Q: The target is a beta/gamma crystallin from Rhodobacterales, possibly a single domain of it, and the binder is a nanobody.

Target sequence: MKLNVKTLALVALATCAAVPASANTFLGARMAADTSDVDIISVPGPALVREVRFCVVNCAVHFGDVDVRFAIGTSQDLPVRRIVRPGNCTNWLDLRGPVRNIDEIRFRYQTIVNAGPQAIVTAHGR

Starting design: QVQLVESGGGLVQPGRSLRLSCAASGYSLRFLMIAWYRQAPGKQRELVASISDDGSTKYADSVKGRFTISRDNGKNTVYLQMNSLKPEDTAVYYCNVQGIDYWGQGTQVTVSS

Folding the sequences together gives this model.
């Protein structure tokens, strides 16, 4: 079949093409105030992303698992489980399914410096 | 001790411009979302503008087209360029890491003839 009608024949039907999470979505920040704790970033919605990462400012953070809670009431556990030094981030971590609407991020952590400046954890999505 | 220092405020006539600076000392702003807020006497503190770590910006309706927020990670500084200033822009202006409840002294902006 030849396509010989004018230049307007391209109607791409993208019924469920996920809008790619474009550049970067800032999901929130929290000061990691204690040497060992669980802290929560409440994410103002909607926060539609496929991947997340966590960055660290000021002082190093030893992450445990991070629990990402979705607006629909389900959650996903991310085994971060590493030390992130200030000025650095985790790799991008995949969320299950297509684009996810994040409600809340709970992170378990330890800080390396007990008496010095507090760490800041930032969360990012794309 | 996450300190941000505001500067660049002053007394100006309506229609003039000011540029505010928000600088961090001892830590990098690189991954942070920074916002400018303002508080006029007797009013609640309100968001003016924000800039994400990737450079994306948002503005309050009352300042769109007049104010521009920008960041220079090399200077570890965020700026608020305020053009076409009006008397209702009179306030103390604060910058803050979004999500962190720690506030500096701010910088006074007064727009008056």

How does this design sit?

A: In CDR1, Y27, F31 and L32 gather around target V57, and M33 rests on target F26. CDR2 reaches target N24 and H124, while I100 in CDR3 and framework V2 meet target M31. Numbering runs sequentially along each chain rather than following an antibody scheme. All structures and mutation effects here come from computational prediction, not measurement.

Q: The first step is Y102M in CDR3, where the tyrosine has no consistent target contact. What happens?

A: Predicted affinity decreases, and the binder cannot be placed reliably. The contacts do not explain why.

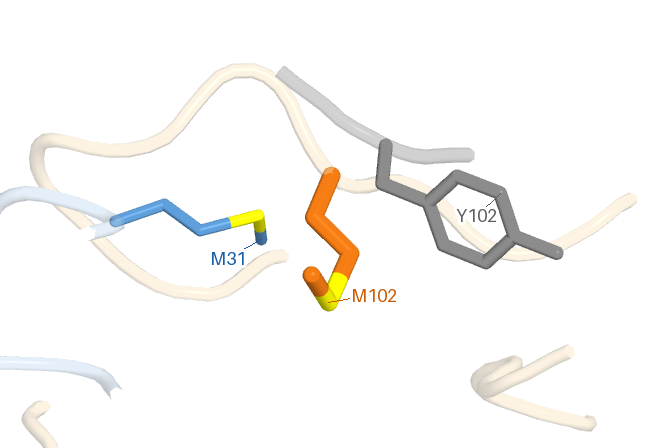
Y102M near target M31, with the old side chain gray, the new one orange and target residues blue. Here and below, any dashes link polar atoms that lie close in one sampled model; the text goes by what most predictions agree on, which may be fewer bonds.

Q: What about Y27L with D53E? Y27 lies against target V57 and N58, and D53 hydrogen-bonds to target N24 and H124.

A: The pair is predicted to diminish binding sharply, leaving the pose uncertain. Glutamate may overreach the aspartate's partners, but either mutation could be responsible.

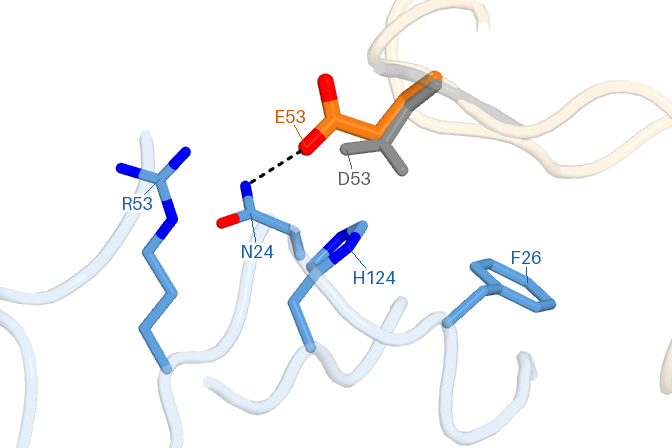
D53E with target N24, F26, R53 and H124.

Q: D54 rests on target N24, and I100 on target A29, R30 and M31. How do D54Y and I100R fare?

A: They make a far poorer predicted binder, with no dependable pose. Arginine may bring unwelcome charge near target R30, though its effect is not isolated.

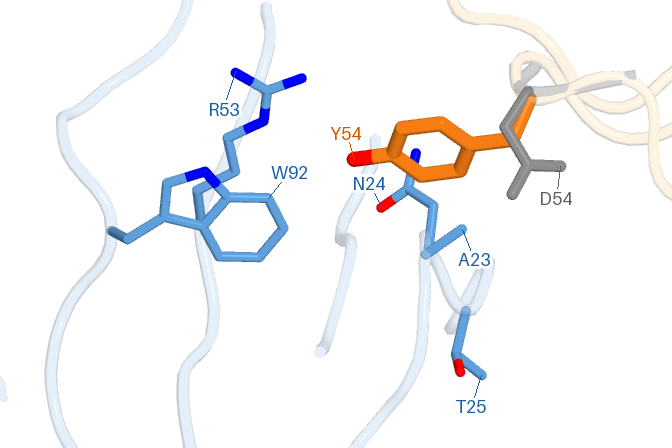
D54Y near target N24, R53 and W92, with the variant overlaid on the earlier pose.

Q: Y27R and L32N change two residues that touch target V57. What follows?

A: Predicted affinity decreases steeply, and no clear placement emerges. Two more polar side chains may cover that hydrophobic valine poorly.

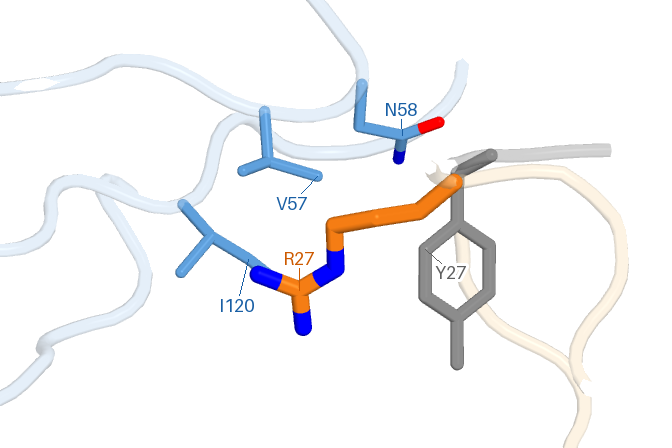
Y27R near target V57, N58 and I120, with the variant overlaid on the earlier pose.

Q: And Y27T with I100L, replacing the tyrosine on target V57 and N58 and the isoleucine on target A29, R30 and M31?

A: This is a better predicted binder and becomes the current lead. T27 hydrogen-bonds to target N58, and L100 trades target M31 for I120. Binder S28 now touches target V57 and makes a backbone hydrogen bond to N58, while F31 gains target T122. V2 loses its contacts, and L32 leaves target V57. A smaller residue at 27 may let CDR1 settle closer, but the mutations share the credit.

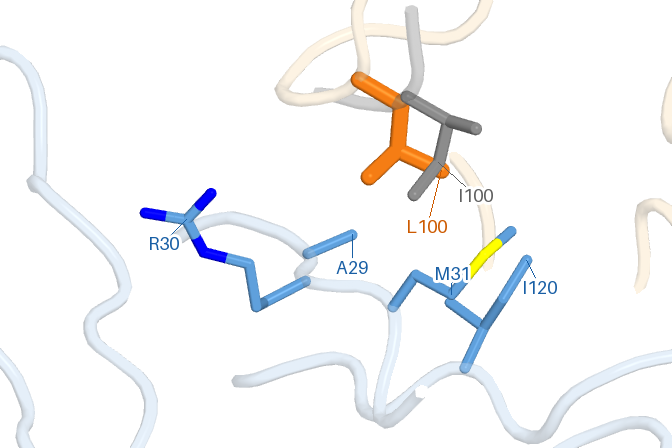
I100L with target A29, R30, M31 and I120.

Q: Next come G26A and F31K. G26 grazes target N58 and P117, while F31 lies against target C55, V57, G87, C89 and T122.

A: Predicted affinity decreases greatly, and the pose is unresolved. A charged lysine probably suits that largely nonpolar patch badly, although G26A may contribute.

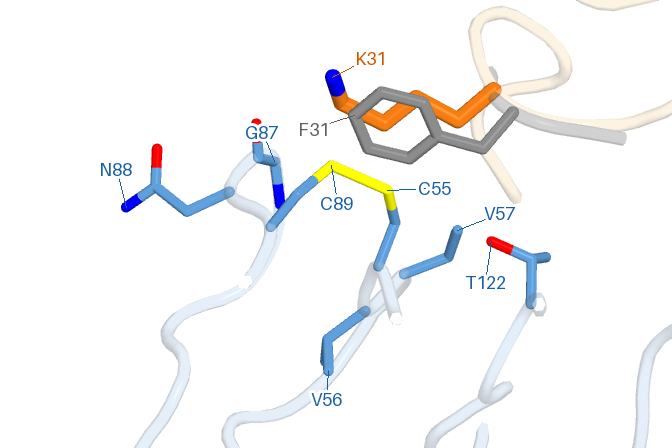
F31K with target C55, V57, G87, C89 and T122.

Q: What of R30W with F31L? Binder R30 only brushes target V57 and G87, beside the patch F31 covers.

A: The result is a much poorer predicted binder that finds no convincing position. Tryptophan may crowd the edge, or leucine may underfill the patch.

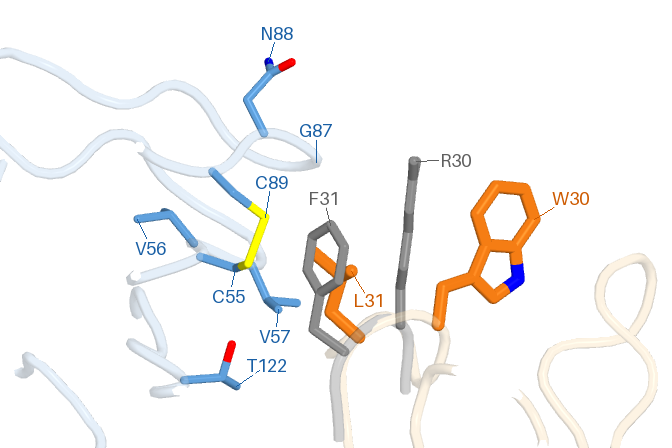
R30W and F31L with target C55, V57, G87 and C89.

Q: R30K changes that same lightly touching arginine, together with Y102M. In the current lead, Y102 rests on target M31. What is the result?

A: The pair is predicted to boost binding, and both mutations are carried forward. K30 hydrogen-bonds to the backbone of target G87, while M102 only skims target M31 and I120. The lysine's bond is a plausible cause, since Y102M alone fared worse earlier, but that was in a different background.

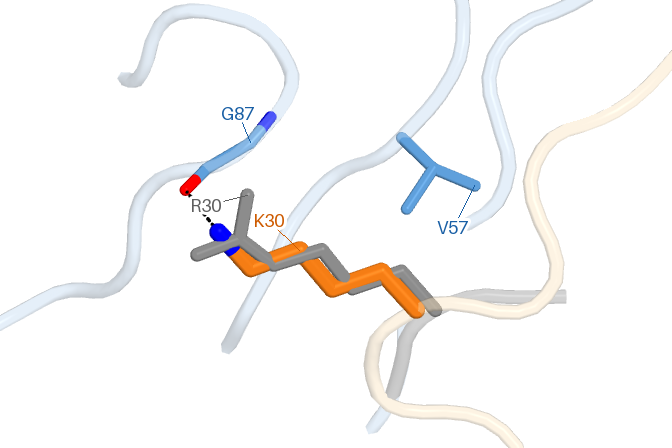
R30K with target V57 and G87.

Q: What does F31L do alone? The ring now touches target C55, V56, V57, G87, N88, C89 and T122.

A: Predicted affinity decreases sharply. Leucine keeps only target C55, V57 and G87. The K30 hydrogen bond also goes, as do the contacts of S28 with target V57 and L32 with target T122. The ring apparently both covers the patch and positions the surrounding loop.

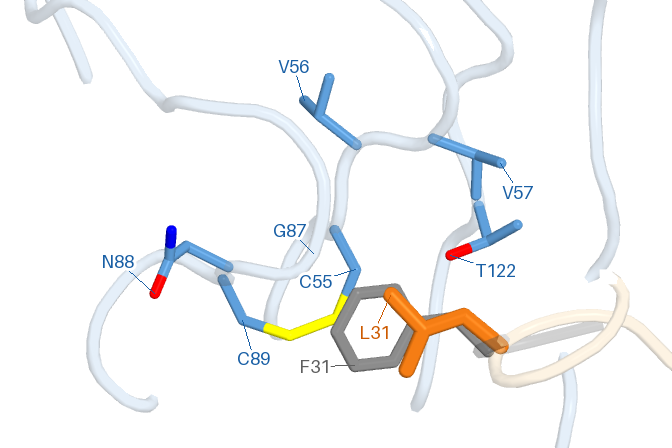
F31L with target C55, V56, V57, G87, N88, C89 and T122.

Q: T27 hydrogen-bonds to target N58, and K30 to the target G87 backbone. How about T27S with K30H?

A: That is a poorer predicted binder. S27 keeps its hydrogen bond, but H30 merely grazes target V57 and G87, and S28 slips off V57. Histidine may lack lysine's reach, and threonine's methyl may help shape the loop.

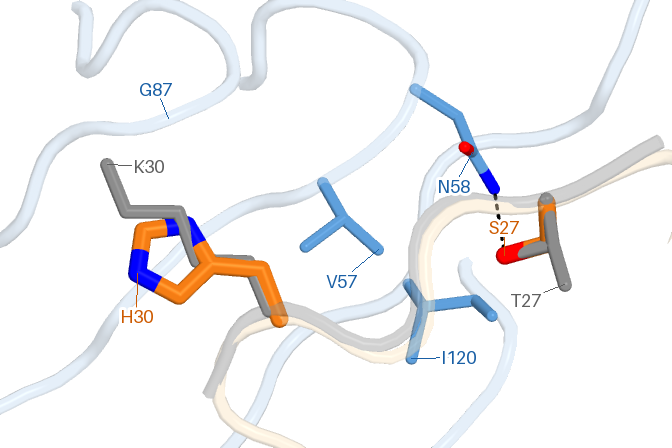
T27S and K30H with target V57, N58 and G87.

Q: Consider F31W with L32V, changing the ring on the patch around target C55 and the leucine on target T122.

A: They are predicted to diminish binding greatly. W31 retains target C55, V57, C89 and T122 and hydrogen-bonds to the G87 backbone, but loses V56 and N88. V32 makes only faint contact with target F26 and T122. The larger ring may fit awkwardly, or valine may be too short.

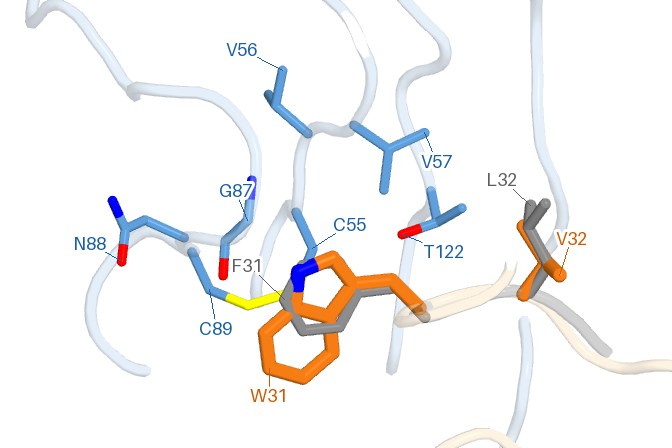
F31W and L32V with target C55, V57, G87, C89 and T122.

Q: S52 in CDR2 just brushes target F26. What does S52N do?

A: Predicted affinity increases, so this variant is now the current lead. N52 lightly touches target N24, T25 and F26, while D53 loses its hydrogen bond to target H124. Asparagine may fill the edge a little better, but these contacts do not clearly explain the gain.

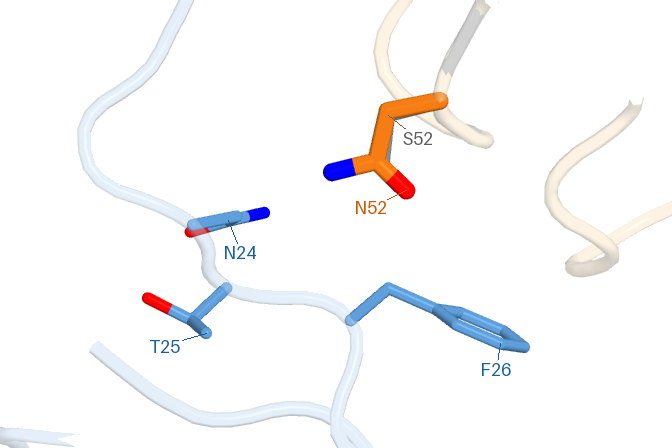
S52N with target N24, T25 and F26.

Q: What about F31G with D53F? F31 covers its usual patch, and D53 leans on target H124.

A: Predicted affinity decreases dramatically, and the binder adopts another pose. G31 makes a backbone-to-backbone hydrogen bond with target M31, and F53 lies on target M31 and A33. Removing the ring probably releases the original anchor, though D53F could also drive the move.

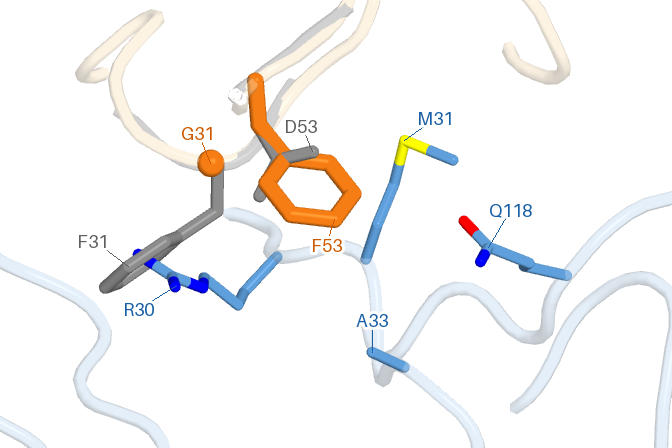
F31G and D53F near target R30, M31 and A33, with the old binder overlaid on the new pose.

Q: Now T27S is paired with D54Y. T27 bonds to target N58, and D54 has only slight contact with target N24.

A: This is a far poorer predicted binder. Yet S27 keeps the bond, Y54 rests on target N24 and hydrogen-bonds to target R53, and D53 regains its bond to target H124. The contacts do not account for the loss.

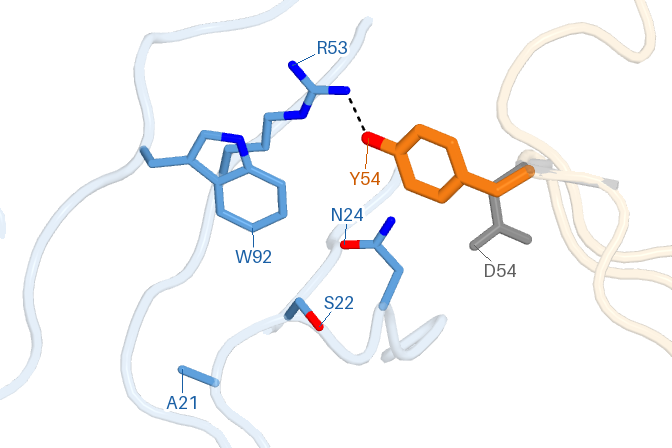
D54Y with target N24, R53 and W92.

Q: And D54Y alone, replacing the aspartate that skims target N24?

A: It is predicted to diminish binding, though less than the pair, which suggests T27S carries its own cost. Y54 again hydrogen-bonds to target R53. That may not repay the added bulk or the loss of negative charge near the arginine.

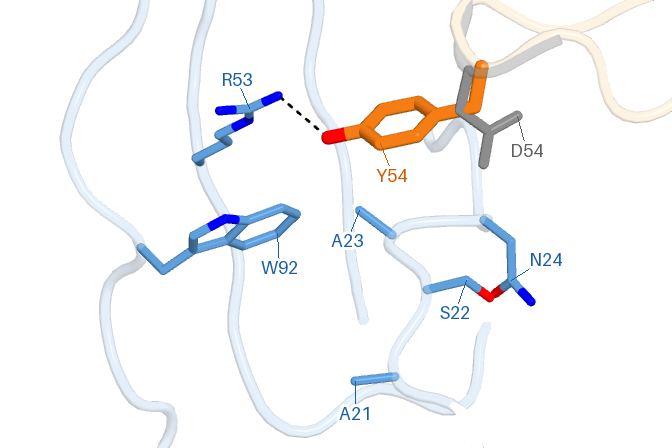
D54Y with target A23, N24, R53 and W92.

Q: L32 rests against target T122. What happens with L32G?

A: Predicted affinity decreases steeply, and the placement becomes unreliable. Glycine removes the nonpolar contact and may loosen the loop next to F31.

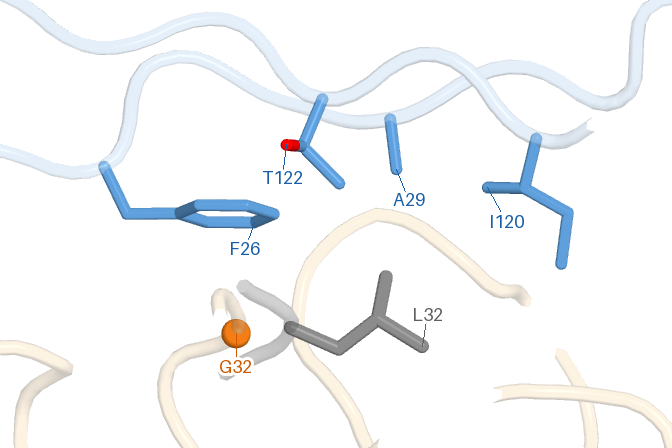
L32G with target F26, A29, I120 and T122.

Q: Which design comes out best overall?

A: The one carrying Y27T, R30K, S52N, I100L and Y102M. It is a far better predicted binder than the start, with moderate confidence in the modelled interface.

Final design: QVQLVESGGGLVQPGRSLRLSCAASGTSLKFLMIAWYRQAPGKQRELVASINDDGSTKYADSVKGRFTISRDNGKNTVYLQMNSLKPEDTAVYYCNVQGLDMWGQGTQVTVSS

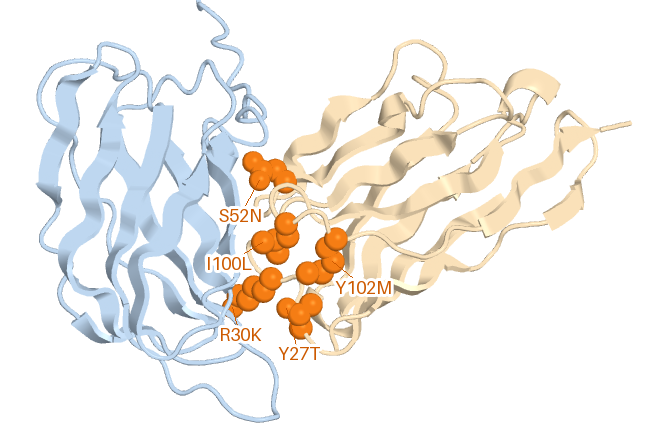
The whole final complex, with the target pale blue, the binder pale orange and side chains that differ from the start as orange spheres.

Q: What does this target want from a binder?

A: The predictions favor an interface carried by CDR1, with phenylalanine at 31 spanning the target patch of C55 to V57, G87 to C89 and T122. Beside it, they favor leucine at 32 on target T122, with M33 retained on target F26. Polar residues hold the rim: T27 and the S28 backbone bond to target N58, and K30 to the target G87 backbone.

Elsewhere, the favored design has asparagine at 52, aspartates at 53 and 54, and leucine at 100 against target A29, R30 and I120. The choices at 27, 30, 100 and 102 succeed only in paired changes, so their separate worth is uncertain.

The predictions argue against replacing F31, shrinking L32 or putting tyrosine at 54. An extra hydrogen bond does not by itself make a better predicted binder.